A leucine at the start of a helix marks the binding site on this target, a response regulator receiver domain-containing protein from Mucilaginibacter. Together with a neighbouring helix, it forms a hydrophobic patch edged by acidic side chains.

The target sequence is MKKILVLDDNQDILDIVVEVLAYERYYVKGIKSALSLLPVAESFHPDLILLDLRLSDGHGGELCKKIKADPALCHIPVIIFTSYHSPYDDLSKYCCDGVIDKPFDLVHLIDTINNFLVNADGMLDEG

The starting minibinder, 64 residues long, is QRREEIIRLAERSGDRYLAEFLRRRFETREVSEESALSFLLKFFRAQGEAGSEPMRELEALAAQ

Predicted structure:
Amino acid sequence: MKKILVLDDNQDILDIVVEVLAYERYYVKGIKSALSLLPVAESFHPDLILLDLRLSDGHGGELCKKIKADPALCHIPVIIFTSYHSPYDDLSKYCCDGVIDKPFDLVHLIDTINNFLVNADGMLDEG
Amino acid sequence: QRREEIIRLAERSGDRYLAEFLRRRFETREVSEESALSFLLKFFRAQGEAGSEPMRELEALAAQ
């Protein structure tokens, strides 16, 4: 069972995403605090992190950079989940693996997560 | 019926997954009407639909 860690300080977002992904047979943990991300990732061992860009106690882009710089965590796909993405924003500087815009489509959310986790299970990666 | 109204409001979100998700959970008795209403209110609120007609209908239905 694949494990997903979700960080968002909006409780409605957390409740929706956790409930939907659990229904889709993922093991899901939701957290609200940027300060909890690295300790929880180290203990929970997620297969994917869904990470809000703007947090009341931190910045998701900077957290993504920290994850990618950590040898124990850098293999984990990180998807940034944000409402503050314009066509002129360059989120690539955070080294994230994907971006999902808010407002979001639940099928798109599920499909994006599946694409990263199915590829991790299979011999489908070529590159 | 309250379930039918909940499903119609979920369909009006335009999210193809949402209505089927709730319908299946009603069929398996994994969700109550109260829980489904709460989930929909959260969904509309999270999508920036505060003050929309479906949101007002949901609020009225939850107040019954």
């Amino acid at each position: 069972m694949k494990k997903i860690l979700v960080l968002d300080d909006n409780q409605d977002i957390l409740d929706i995403v956790v409930e939907v992904l659990a229904y889709e047979r993922y093991y899901v943990k939701g957290i609200k605090s940027a300060l909890s991300l690295l300790p929880v990732a180290e203990s929970f061992h997620p297969d994917l992190i869904l990470l809000d860009l703007r947090l009341s106690d931190g910045h998701g882009g900077e957290l993504c950079k920290k994850i990618k710089a950590d040898p124990a965590l850098c293999h984990i796909p990180v998807i940034i989940f944000t409402s503050y993405h314009s066509p002129y924003d360059d989120l690539s500087k955070y080294c994230c693996d994907g971006v999902i815009d808010k407002p979001f489509d639940l099928v798109h959310l599920i499909d994006t997560i599946n694409n990263f986790l199915v590829n991790a299970d299979g011999m489908l990666d070529e590159g | 019926q309250r379930r039918e109204e909940i499903i119609r409001l979920a369909e009006r979100s335009g999210d193809r997954y949402l209505a089927e998700f709730l319908r299946r959970r009603f069929e398996t008795r994994e969700v109550s009407e109260e829980s489904a209403l709460s989930f929909l209110l959260k969904f509309f609120r999270a999508q920036g639909e505060a003050g929309s007609e479906p949101m007002r209908e949901l609020e009225a239905l939850a107040a019954q």

All structures here are predicted, and every verdict on binding is computed from them rather than measured.

That leucine, target Leu106, meets binder Asp15, Tyr17, Leu18 and Phe43. Binder Phe21 and Phe39 cover the neighbouring helix, while binder Arg25, Lys42 and Arg45 form salt bridges with target Glu19, Asp15 and Asp12, respectively. Each candidate is built on the best design so far, called the baseline.

We begin with p.Ala19Pro + p.Thr28Ala, at binder helix 2 positions that have no steady target contact. Predicted engagement of the target intensifies, and this becomes the baseline. Neither new residue makes steady contact, so the interface offers no explanation, and neither mutation can be credited alone.

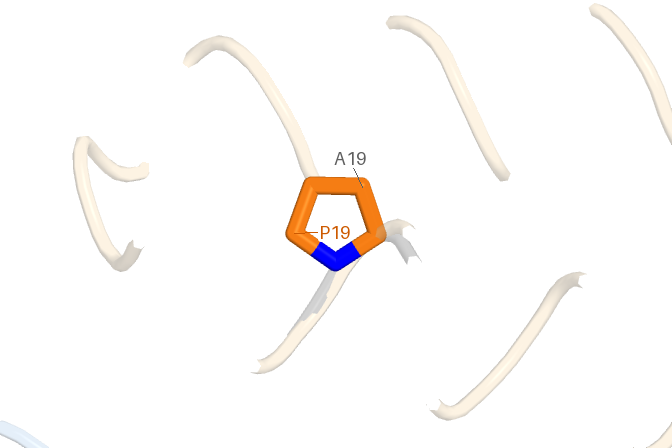
The site of p.Ala19Pro, with the old side chain gray and the new one orange; target residues, blue in close-ups, are too distant to appear here. In every panel, a dashed line is a polar contact in that particular model; some don't hold up in repeat predictions, and the text doesn't count them.

In p.Phe21Trp + p.Arg25His, also in helix 2, the original phenylalanine rests on target Val20 and Tyr23, and the arginine lies against Tyr23 while pairing with Glu19. The modelled interaction becomes far weaker. Trp21 touches Glu19 and Tyr23 but leaves Val20, and His25 keeps only Tyr23. Losing both a hydrophobic contact and a salt bridge probably outweighs a new contact between binder Ala46 and target Asp12.

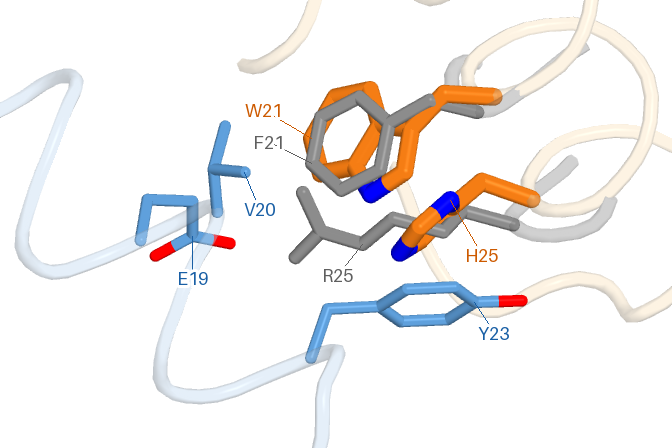
The mutations p.Phe21Trp + p.Arg25His beside target Glu19, Val20 and Tyr23.

The mutation p.Ser35Glu replaces a helix 3 serine that stays clear of the target. Predicted affinity stays about level, and the baseline stands. The glutamate finds no target partner either.

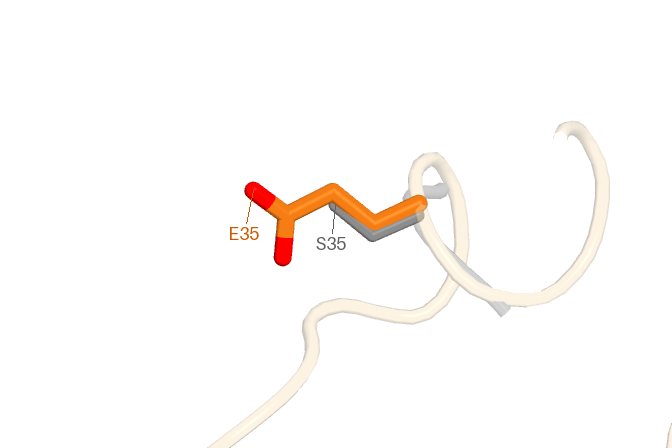
The site of p.Ser35Glu, with no target residue in range.

Further along helix 3, p.Leu41Met changes another residue without lasting target contact. Computed engagement increases, and the mutation joins the baseline. Met41 also stays off the interface. Its flexible side chain might improve the binder's internal packing, but the contacts cannot show this.

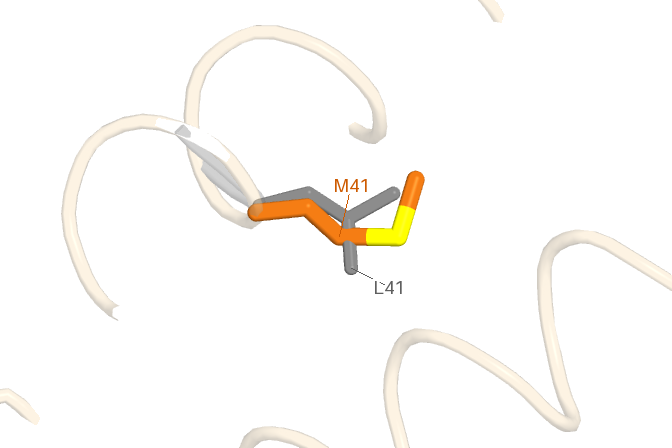
The site of p.Leu41Met, with no target residue nearby.

The candidate p.Phe21Leu + p.Arg45Tyr replaces the ring lying on target Val20 and Tyr23, and the helix 3 arginine paired with target Asp12. The predicted interaction is much weaker than the baseline's. Leu21 retains only Tyr23 and Tyr45 merely grazes Asp12, although binder Ala46 settles against target Asp12 and Ile13. The smaller leucine apparently cannot span the patch, and neutral tyrosine cannot form a salt bridge; either could account for the drop.

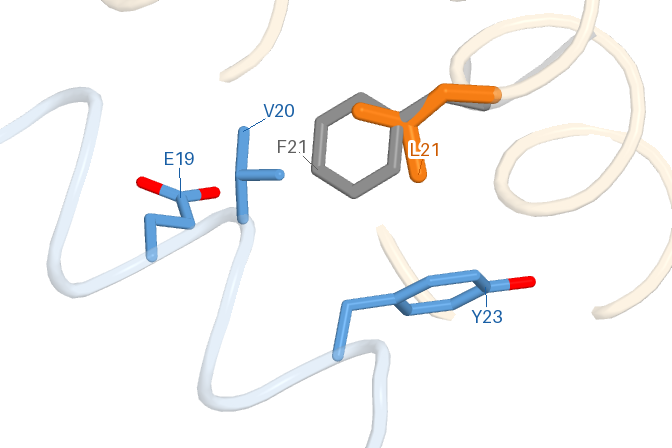
The mutation p.Phe21Leu beside target Glu19, Val20 and Tyr23.

With p.Glu49Leu, a binder loop residue lacking steady target contact turns hydrophobic. Expected affinity hardly moves, and the mutation is not kept. Leu49 reaches nothing on the target. Binder Arg45 loses its packing against target Asp12 but keeps the salt bridge, perhaps the more useful part.

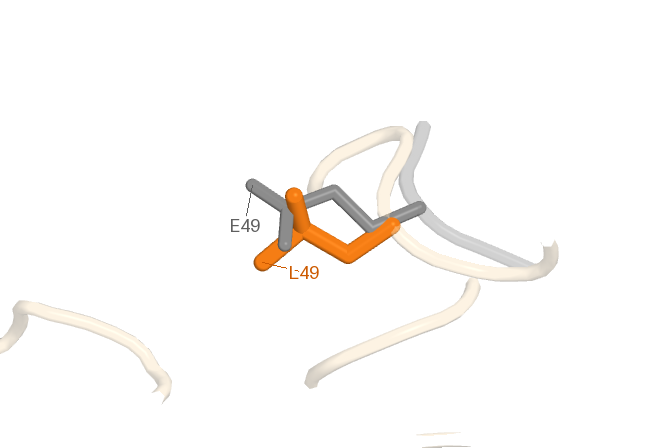
The site of p.Glu49Leu, with no target residue in range.

In helix 1, p.Ile7Val shortens a side chain away from the interface. Modelled engagement persists essentially unchanged, so Ile7 stays. Val7 makes no target contact, and a new salt bridge between binder Arg16 and target Asp105 brings no evident benefit.

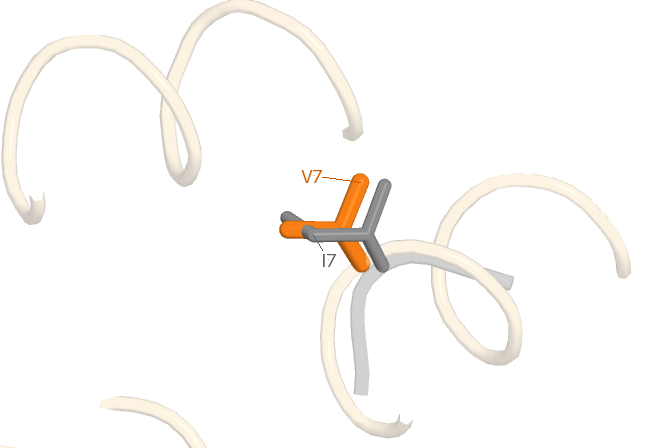
The site of p.Ile7Val, with no target residue nearby.

The single mutation p.Arg25Asn replaces the arginine that lies along target Glu19 and Tyr23. Relative to the baseline, the computed interaction is weaker. Asn25 still touches Tyr23 but loses both packing and charge pairing with Glu19. Since nothing else is mutated, we can infer that arginine's reach and positive charge matter here.

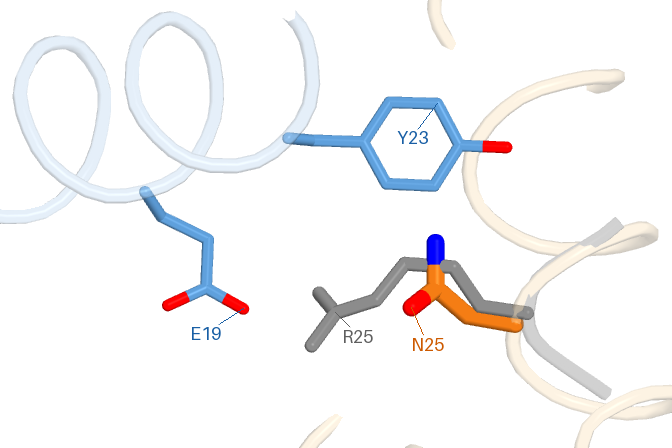
The mutation p.Arg25Asn beside target Glu19 and Tyr23.

In p.Ala46Thr + p.Glu59Gln, the helix 3 alanine only brushes target Asp12, Ile13 and Ile16, and the helix 4 glutamate is off the interface. Predicted affinity stays about level, and neither mutation is kept. Thr46 presses against target Asp12, Ile13 and Phe104, while Gln59 remains out of contact. However, binder Arg45 loses its packing on Asp12, as does binder Gln47 on target Pro103 and Phe104. The larger residue seems to gain contacts at its neighbours' expense.

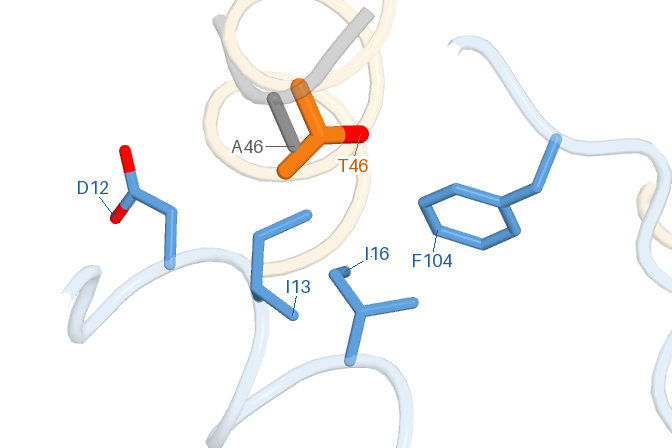
The mutation p.Ala46Thr among target Asp12, Ile13, Ile16 and Phe104.

Now consider p.Leu18Glu + p.Phe39Trp. Binder Leu18, in helix 2, sits against target Leu106, and binder Phe39, in helix 3, covers target Ile16, Glu19 and Val20. Predicted engagement wanes sharply. The binder can no longer be placed reliably, so its new contacts are unknown. A charge beside Leu106 could be costly to bury, and tryptophan could crowd the target helix, but we cannot separate these possibilities.

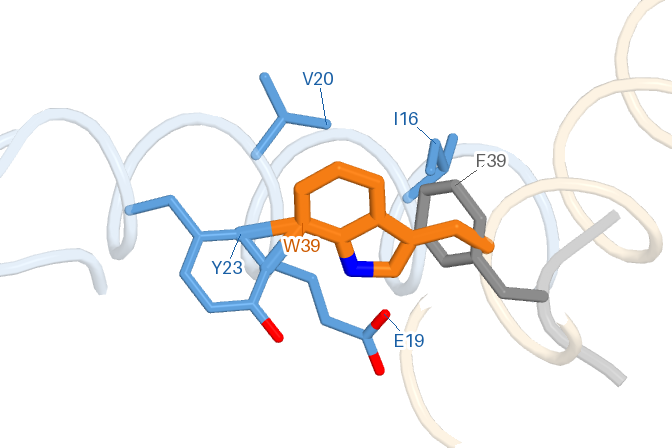
The mutation p.Phe39Trp with target Ile16, Glu19, Val20 and Tyr23.

The pair p.Val31Met + p.Glu33Asp alters a loop position and a helix 3 position, neither in steady contact with the target. The modelled interaction is neither clearly stronger nor weaker, and the baseline holds. Met31 skims target Glu19 while binder Arg25 loses its packing there, and Asp33 stays clear. The Arg25 salt bridge survives, which may explain the tolerance.

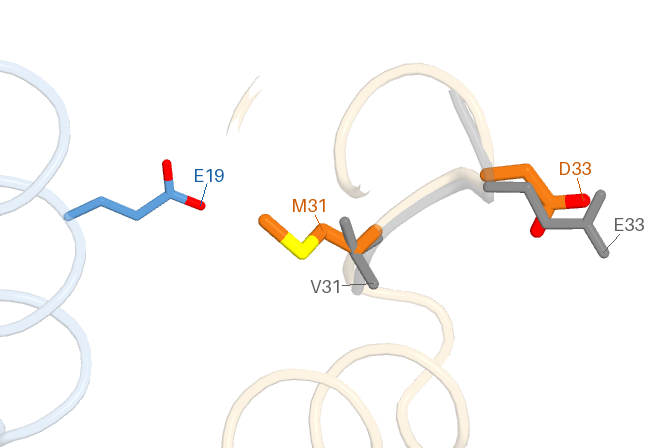
The mutations p.Val31Met + p.Glu33Asp with target Glu19.

The mutation p.Asp15Ile replaces a binder loop aspartate that sits near the like-charged target Asp105, touches target Leu106 and hydrogen-bonds to its backbone. Predicted affinity sinks far below the baseline. Ile15 holds no steady contact; elsewhere, binder Ala46 gains packing on target Ile13 and binder Arg45 loses it on target Asp12. An isoleucine side chain cannot accept a hydrogen bond, so the aspartate's backbone anchor is probably worth more than any repulsion costs.

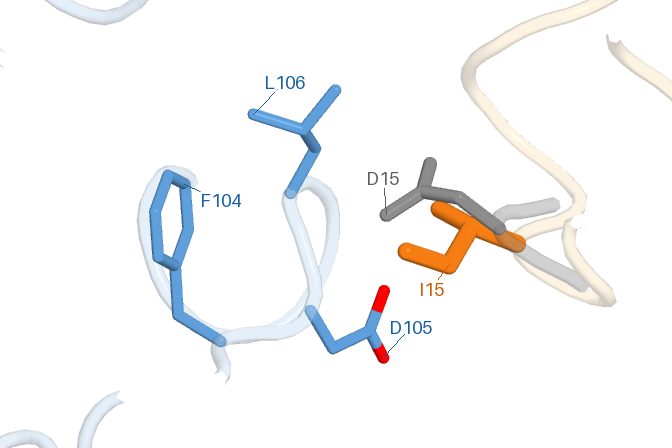
The mutation p.Asp15Ile beside target Phe104, Asp105 and Leu106.

The candidate p.Ala46Thr + p.Leu61Glu revisits the alanine brushing target Asp12, Ile13 and Ile16, and changes a helix 4 leucine outside the interface. Computed engagement declines. Thr46 meets Asp12 and Ile13, binder Arg45 and Gln47 again lose packing, and Glu61 makes no target contact. Because threonine is tolerated alongside Gln59, suspicion falls on Glu61, which may disturb the binder's fold, though it is not tested alone.

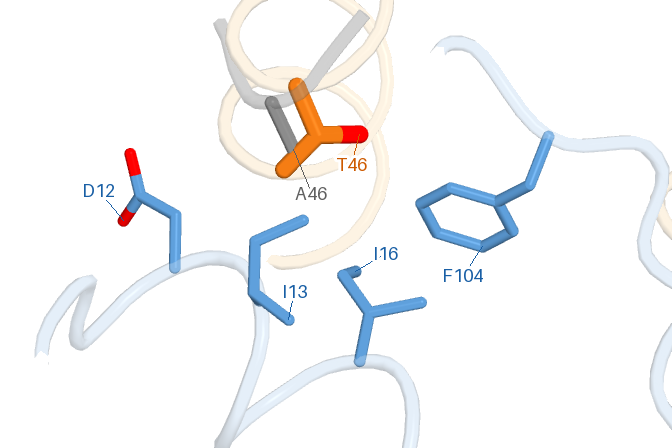
The mutation p.Ala46Thr in this candidate, with target Asp12, Ile13, Ile16 and Phe104.

In p.Arg2Lys + p.Glu59Gln, the original residues lie in helices 1 and 4, away from the target. The predicted interaction is about as strong as before, and the baseline stays. Both replacements are likewise out of contact, which probably explains the indifference.

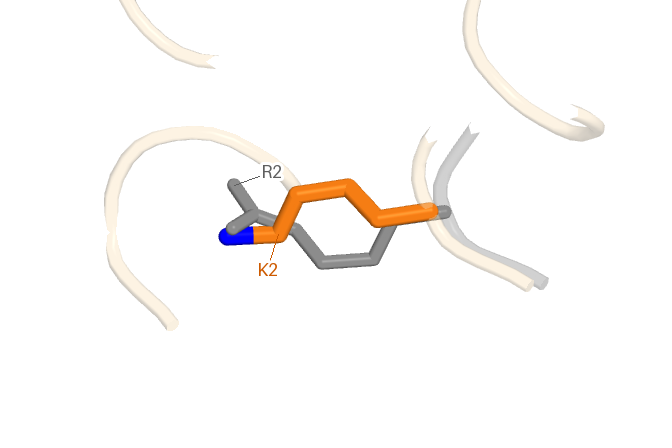
The site of p.Arg2Lys, with no target residue in range.

On its own, p.Glu33Asp shortens a helix 3 side chain with no steady target partner. Expected affinity remains about level, and the mutation is not adopted. Asp33 keeps the charge and adds no contact.

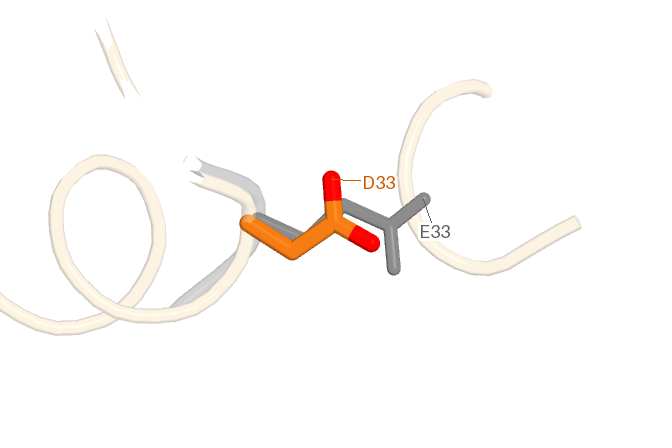
The site of p.Glu33Asp, with no target residue nearby.

The combination p.Arg25Tyr + p.Ala46Pro replaces the arginine on target Glu19 and Tyr23, and the alanine lightly touching target Asp12, Ile13 and Ile16. Modelled engagement falls steeply, and no trustworthy bound arrangement emerges. Tyrosine cannot supply the salt bridge, and proline may distort helix 3; either or both could be responsible.

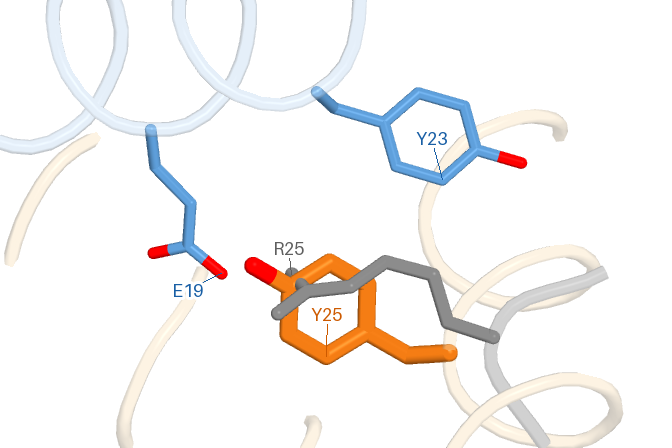
The mutation p.Arg25Tyr, laid onto the baseline's pose, beside target Glu19 and Tyr23.

The best design overall carries p.Ala19Pro + p.Thr28Ala + p.Leu41Met and is predicted to bind better than the starting minibinder.

Its sequence is QRREEIIRLAERSGDRYLPEFLRRRFEAREVSEESALSFLMKFFRAQGEAGSEPMRELEALAAQ

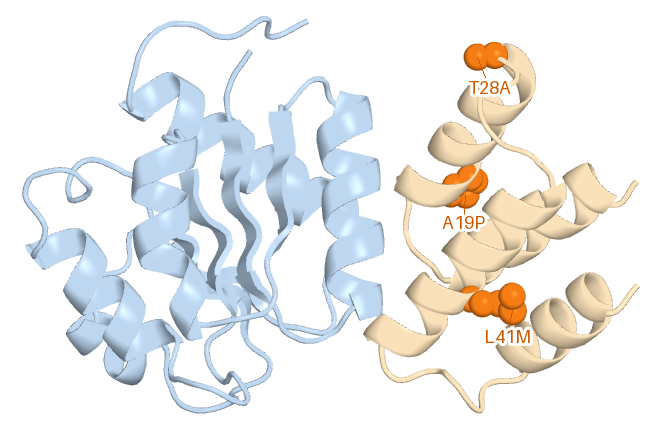
The final complex, with the target pale blue, the binder pale orange and the side chains that differ from the start as orange spheres.

The predictions favor a hydrophobic centre on the binder: Tyr17, Leu18 and Phe43 around target Leu106, with Phe21 and Phe39 over target Ile16, Val20 and Tyr23. Polar groups surround it. Binder Asp15 and Gln47 hydrogen-bond to the target backbone at Leu106 and Phe104, and binder Tyr17 to target Glu24. Long, positive side chains at binder positions 25, 42 and 45 meet the acidic edge. Single mutations support the roles of binder Asp15 and Arg25. The evidence for positions 18, 21, 39 and 45 comes from paired mutations, and that for 17, 42, 43 and 47 from modelled contacts alone.

The predictions argue against giving up the aspartate anchor or the arginine salt bridges and, less directly, against resizing the central phenylalanines, making Leu18 or Leu61 acidic, or putting proline at position 46. They favor keeping the contact face intact and seeking gains in the binder positions that support it.